Engineer: The target is a transposase family protein from Bacillaceae, possibly a single domain of it: MRETLKQLDSRLNVVYIIHHSQLLELVVFLESKSSKCPECNDYTSKRHSAYMRKIFDLPFQNKAVILHVKSYKWFCENDTCKRKIFTERLPWIDCHRRTKRLEEALRTIVFSTSAVQAEHVCRSLKMPVSHDTLLRLVYRTSLLRRESPFHRYR

The starting design is an 88-residue minibinder: GEEEESEEEEEKLIDAFEMALFVLEIMGRSILEAAKEGSSSVKKKVKQLKEMLEILKELYERVAKNNPRLRKRYERVMKFLTKVLEAL

Co-folded model of the target and the binder:
């Protein structure tokens, strides 16, 4: 498990693991002393506050995985920047709810099969995605493939 | 020097306190879920929670007792955990 997490970010450290029958919850933190403002790109080391982010990741050993990532809000120290406080940006997180690697796997499944089969595959692989999210992914995939003879999604 | 080392040590203790609060909140929710499922793991989870609570209380006395923001967070988490334990 630790090596799999270091592929996401080498700064990740596991503090605690909570075991469930179908789910692993990992409490992790990042060894980070600075962050880059998304508006002005200046670095700051002045922390505002800490909070937890709930991020879904690829399944591990037939269990779904949730990462609870201790994250920081930071003060932007650039007086000319309109941003005063910002959240830490992590390049391996998509849409604030999933890792990019999970998102890529979901897109691959949705692109490769029908909506019914995509739902079945995700359930079987322990990929915790909401029904609404799956439908949106399927719909977007159907639009991208509408020149295919198999574009039958209503 | 000694002031710089003391400030760094206090900052690490505050980070540990905040992490303990986050872990305990997640552990509390895990206990509630296990209890609803009738899981045999509830007793083990409660034991782990109580062990972490002892660590939190020690950290509280060192860094949070006289800090209103940290004290308020502590009280909120302790209220939640009390409700979790009473629900068992």
């Amino acid at each position: 498990m630790r090596e799999t997490l270091k592929q996401l970010d080498s700064r990740l450290n596991v503090v605690y693991i909570i075991h469930h029958s179908q789910l692993l919850e990992l409490v992790v933190f990042l060894e980070s002393k600075s962050s880059k403002c998304p508006e002005c790109n200046d670095y700051t080391s002045k922390r505002h506050s800490a909070y937890m982010r709930k991020i879904f990741d690829l399944p591990f050993q037939n269990k779904a995985v949730i990462l609870h990532v201790k994250s920081y809000k930071w003060f932007c120290e650039n007086d000319t920047c309109k941003r005063k406080i910002f959240t830490e940006r992590l390049p391996w997180i998509d849409c604030h709810r999933r890792t990019k690697r999970l998102e890529e796997a979901l897109r691959t499944i949705v692109f490769s099969t029908s909506a019914v089969q995509a739902e079945h595959v995700c359930r079987s692989l322990k990929m915790p995605v909401s029904h609404d999210t799956l439908l949106r992914l399927v719909y977007r995939t159907s639009l991208l493939r509408r020149e295919s003879p198999f574009h039958r999604y209503r | 020097g000694e002031e710089e080392e003391s400030e760094e040590e206090e900052e690490k203790l505050i980070d540990a306190f905040e992490m303990a609060l986050f872990v305990l909140e997640i552990m509390g929710r895990s206990i509630l879920e296990a209890a609803k499922e009738g899981s045999s793991s509830v007793k083990k989870k409660v034991k782990q929670l109580k062990e972490m609570l002892e660590i939190l209380k020690e950290l509280y006395e060192r860094v949070a007792k006289n800090n209103p923001r940290l004290r308020k967070r502590y009280e909120r988490v302790m209220k939640f955990l009390t409700k979790v334990l009473e629900a068992l």

Where do they meet?

Analyst: Mostly along the target's strands. On binder helix 1, M19, F22, V23, I26 and M27 cover a patch that includes target V15, Y16, I18, V27, M52 and H68, while binder D15 and E18 pair with target R47 and K70. From helix 2, binder Q48 hydrogen-bonds to target Y16. All structures and binding changes here come from a model's predictions for each variant, not from measurements.

Engineer: The first step is S to K at position 30 of the binder, in helix 1, where serine grazes target I18 and H20. What happens?

Analyst: The mutation is predicted to diminish binding, so the starting design remains the template, the best design so far. The lysine cannot be placed reliably, which leaves the cause uncertain.

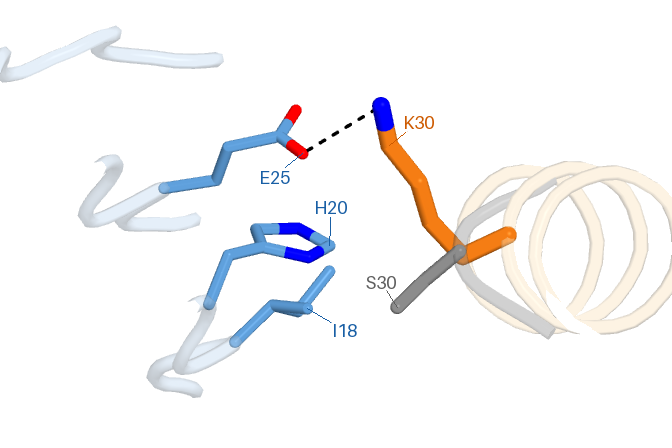
S to K at position 30, with the old side chain gray, the new one orange, and target I18, H20 and E25 blue. Here and below, any dashes link polar atoms that lie close in one sampled model; the text follows the consensus of the predictions, so the two can differ.

Engineer: Binder M27 rests against target Y16. What about M to Q at position 27?

Analyst: Predicted binding holds steady, and methionine stays. Glutamine still lies against target Y16 and adds a hydrogen bond to it, while binder M52 also reaches that ring. The new bond may only repay the cost of taking a polar group out of water.

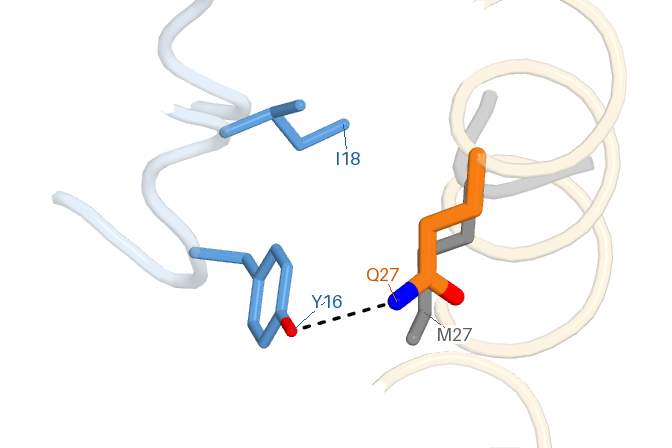
M to Q at position 27, beside target Y16 and I18.

Engineer: Next is D to W at position 15. The aspartate forms a salt bridge with target R47 and a backbone hydrogen bond to target K70.

Analyst: No real change in binding is predicted, so the template stands. Tryptophan gives up both links and leans on target F29, possibly an even trade of polar for nonpolar contact.

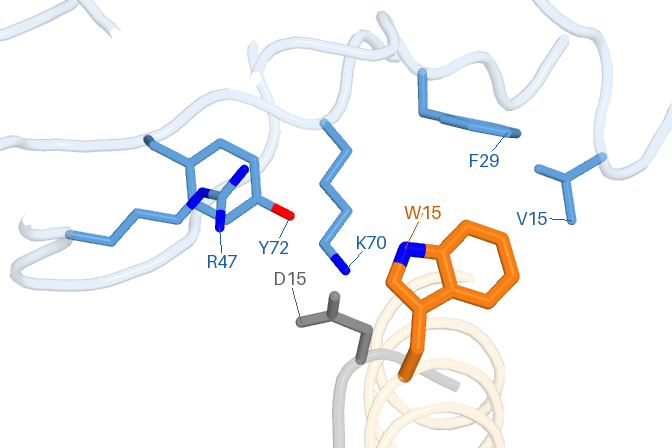
D to W at position 15, with target F29, R47 and K70.

Engineer: And E to Q at position 18, where glutamate has a salt bridge to target K70?

Analyst: The complex is predicted to be about as stable, and the mutation is set aside. Glutamine finds no lasting partner, and binder D15 loses target R47. Among other shifts, binder F22 leaves target A50 for V27 and H68, which may compensate.

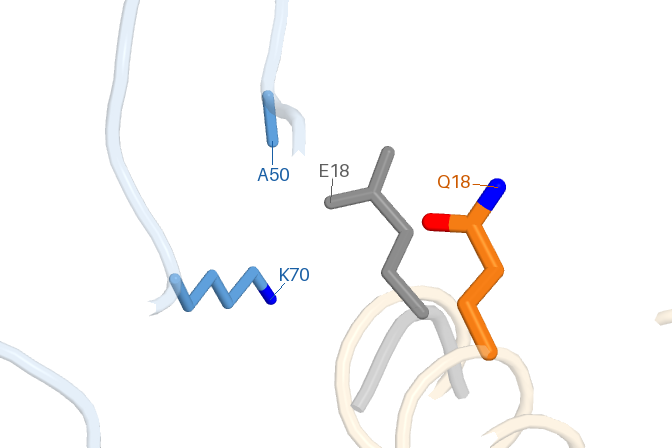
E to Q at position 18, near target A50 and K70.

Engineer: Back at the aspartate linked to target R47 and K70, how does D to M at position 15 fare?

Analyst: It leaves predicted binding level and is not kept. Methionine lies against target K70, whose bridge to binder E18 disappears, while binder E33 gains a hydrogen bond to target H20. Gains and losses seem to cancel.

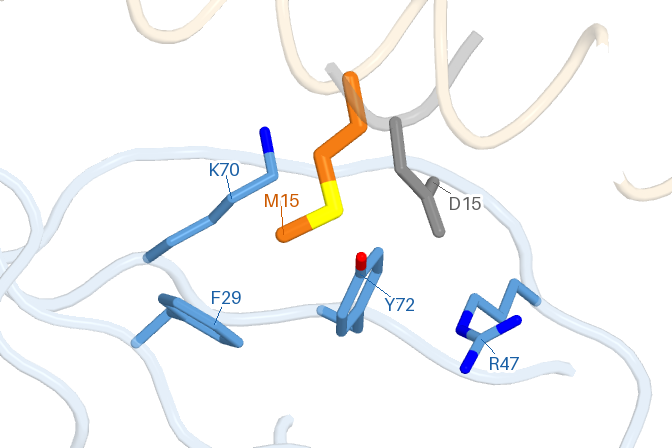
D to M at position 15, with target F29, R47, K70 and Y72.

Engineer: E to K at position 18 reverses the charge that pairs with target K70. What follows?

Analyst: Binding is predicted to stay much the same, so the template does too. Lysine makes no persistent contact and binder D15 loses both its links, while binder F22 again reaches target V27 and H68. These salt bridges appear dispensable.

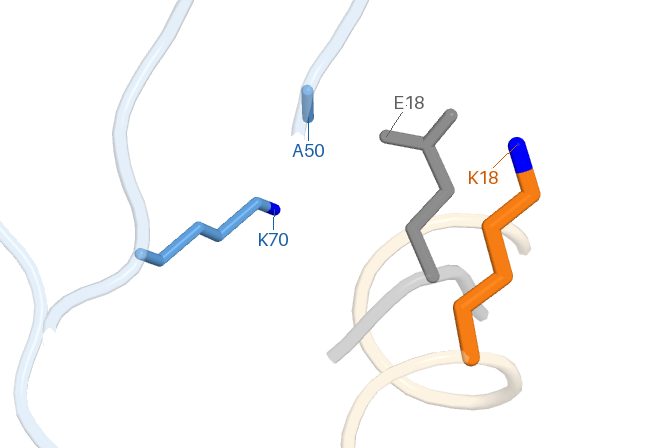
E to K at position 18, near target A50 and K70.

Engineer: Binder V23 sits against target Y16 and V27. What does V to I at position 23 do?

Analyst: It is predicted to boost binding and joins the template. Isoleucine touches the same residues, so its extra carbon probably fills the nonpolar space between them more snugly.

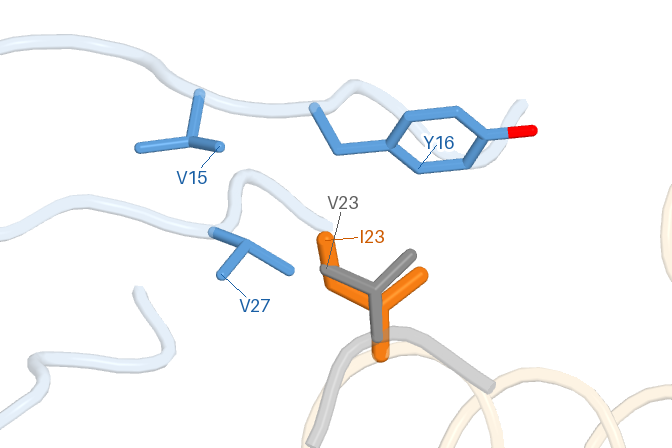
V to I at position 23, with target V15, Y16 and V27.

Engineer: In helix 3, binder T82 has no regular contact with the target. What about T to A at position 82?

Analyst: The predicted effect is neutral, and threonine is retained. Alanine makes no contact either, as fits a position away from the interface.

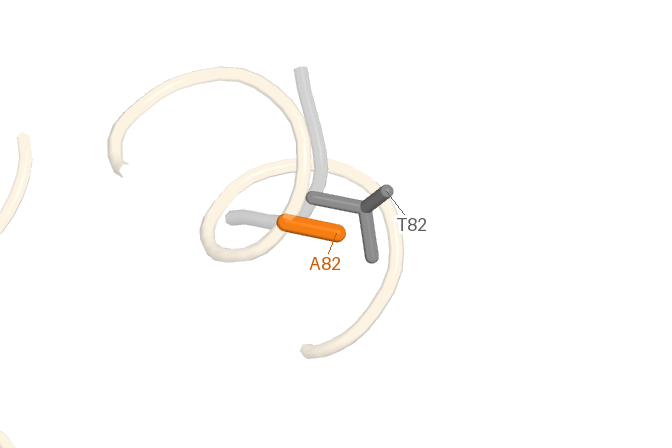
T to A at position 82, with no target residue near enough to draw.

Engineer: Then comes E to K at position 8, early in helix 1, where glutamate has no steady target partner.

Analyst: Modelled stability hardly moves, and the template is unchanged. Lysine also lacks a partner. A hydrogen bond appears between binder D15 and target Y72, without evident benefit.

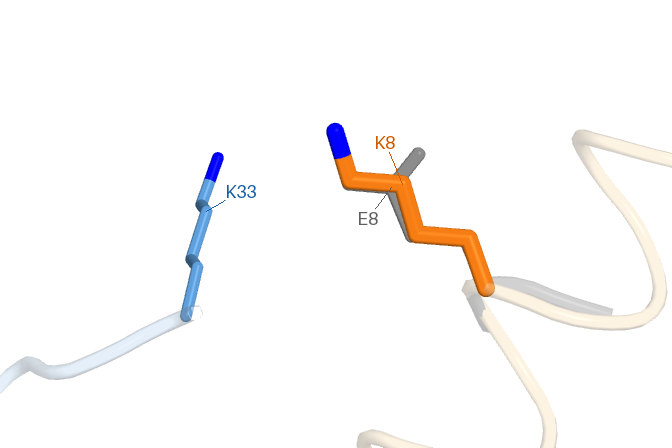
E to K at position 8, near target K33.

Engineer: Binder F22 contacts target A50, Y51, M52 and K70. How does F to Y at position 22 turn out?

Analyst: This step is predicted to stabilize the complex, so the template now carries Y22 alongside I23. Tyrosine nestles against target M52 and H68 and hydrogen-bonds to H68. Elsewhere, binder E11 and D15 lose their bridges to target R47, D15 now bridges to target K70, and binder I26 meets target E25. The likely gain is a ring that keeps nonpolar contact while its hydroxyl finds a partner.

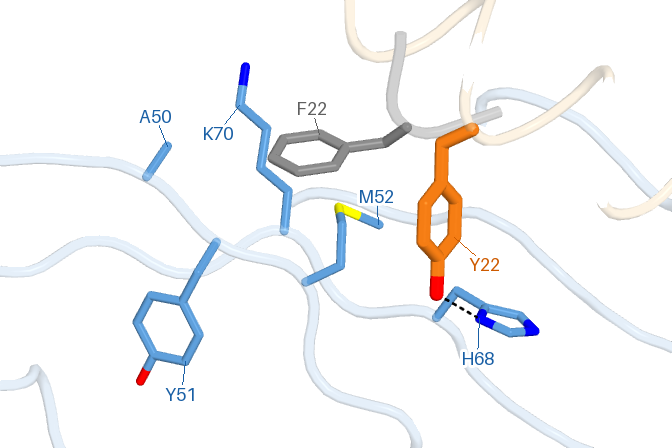
F to Y at position 22, with target A50, Y51, M52, H68 and K70.

Engineer: Binder S30 now brushes target I18, H19 and H20. What of S to A at position 30?

Analyst: Predicted binding is essentially unaltered, and serine stays. Alanine lightly touches target I18 and H20. Taken with the lysine result, this suggests that small size matters more here than the hydroxyl.

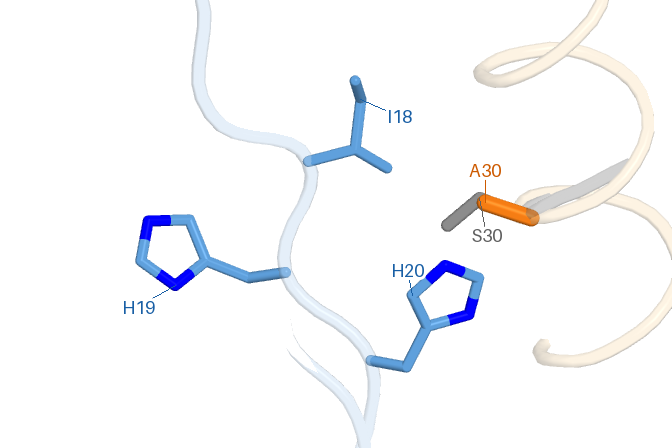
S to A at position 30, beside target I18, H19 and H20.

Engineer: D to E at position 15 lengthens the side chain now bridging to target K70. Does that register?

Analyst: It is predicted to neither boost nor diminish binding, and is left out. Glutamate keeps the bridge and adds a hydrogen bond to target Y72. With aromatic, nonpolar and acidic replacements all neutral, the position looks permissive.

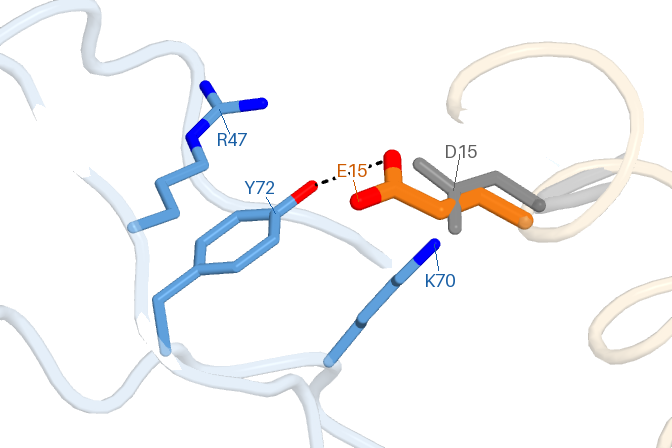
D to E at position 15, with target R47, K70 and Y72.

Engineer: On helix 2, binder K45 hydrogen-bonds to the backbone of target H19. What happens with K to Q at position 45?

Analyst: That is predicted to destabilize the complex severely, so lysine remains. Glutamine only skims target H19, and the bond is gone. Lysine's length and charged amino group probably let it reach and hold a backbone carbonyl that the shorter, neutral amide cannot.

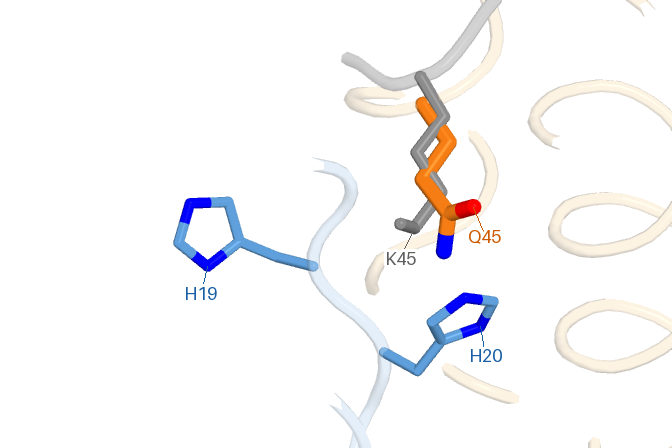
K to Q at position 45, beside target H19 and H20.

Engineer: Binder I26 lies against target I18, E25 and H68. And I to E at position 26?

Analyst: Diminished binding is predicted, and the mutation is dropped. Glutamate still touches target H68, but loses I18 and sits near the negative E25. Charge repulsion and lost nonpolar contact probably both contribute.

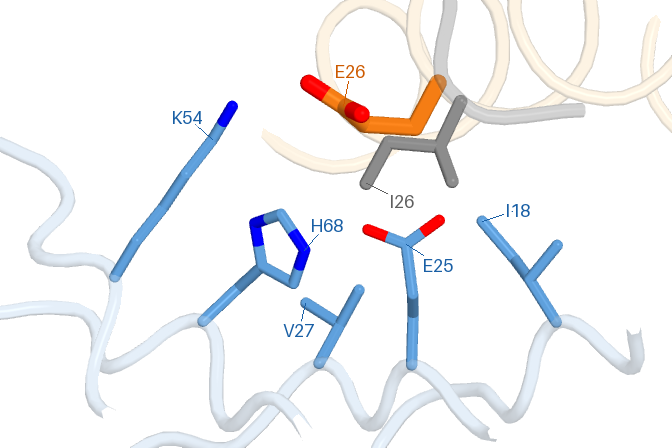
I to E at position 26, with target I18, E25 and H68.

Engineer: What about I to Y at position 23, where isoleucine meets target Y16 and V27?

Analyst: The model predicts a destabilized complex, so isoleucine stays. Tyrosine contacts target Y16 and I18 but leaves V27, and binder M27 loses target Y16. New contacts at binder D15 do not make up the difference. The ring may be too bulky for a space that suits valine and, better still, isoleucine.

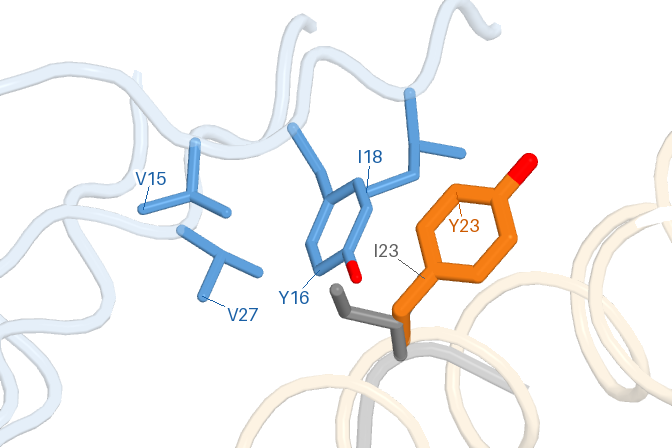
I to Y at position 23, with target Y16, I18 and V27.

Engineer: I to L at position 26 moves the branch of the side chain touching target I18, E25 and H68. How does it do?

Analyst: It is predicted to boost binding and enters the template. Leucine keeps target I18 and H68 but no longer touches E25, and binder M19 picks up target V15. Its shape probably seats the helix better on the nonpolar patch.

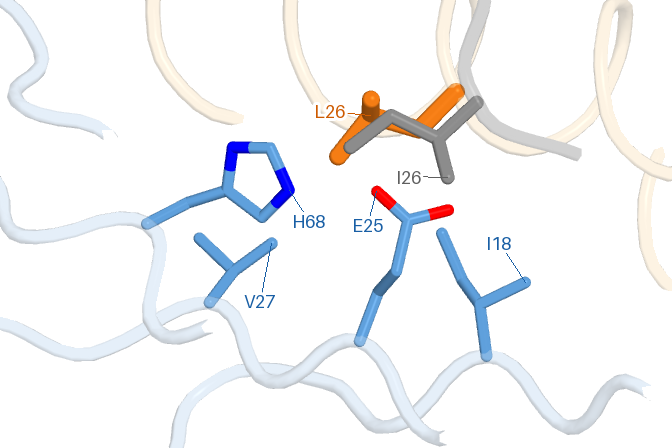
I to L at position 26, with target I18, E25, V27 and H68.

Engineer: Which design comes out best overall?

Analyst: The one combining F to Y at position 22, V to I at position 23 and I to L at position 26: GEEEESEEEEEKLIDAFEMALYILELMGRSILEAAKEGSSSVKKKVKQLKEMLEILKELYERVAKNNPRLRKRYERVMKFLTKVLEAL

Together these mutations are predicted to boost binding greatly over the start, and the interface is modelled with confidence.

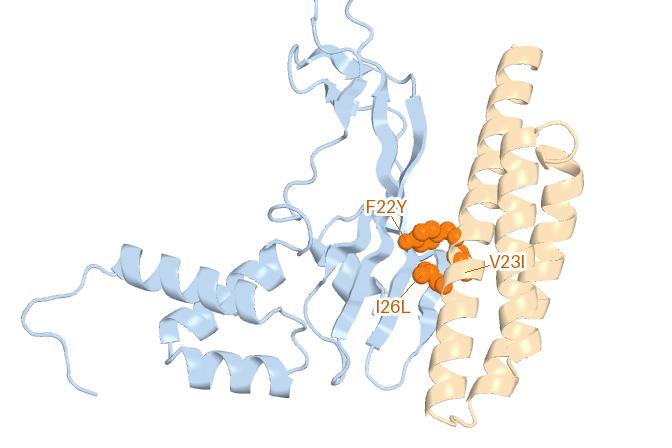
The whole final complex, with the target pale blue, the binder pale orange and side chains that differ from the start as orange spheres.

Engineer: So what does this target want from a binder?

Analyst: The predictions favor a closely fitted, largely nonpolar helix face across its strands. On the binder, that means isoleucine at 23 against target Y16 and V27, leucine at 26 against target I18 and H68, and tyrosine at 22 touching target M52 and hydrogen-bonding to target H68. Binder M19, M27 and M52 complete the surface. They also strongly favor keeping binder K45, which bonds to the backbone of target H19.

Binder positions 15 and 18 tolerate varied side chains despite their starting salt bridges, and 27 accepts glutamine. The predictions argue against a bulky ring at 23, a negative charge at 26 beside target E25, lysine in place of a small residue at 30, and above all glutamine at 45.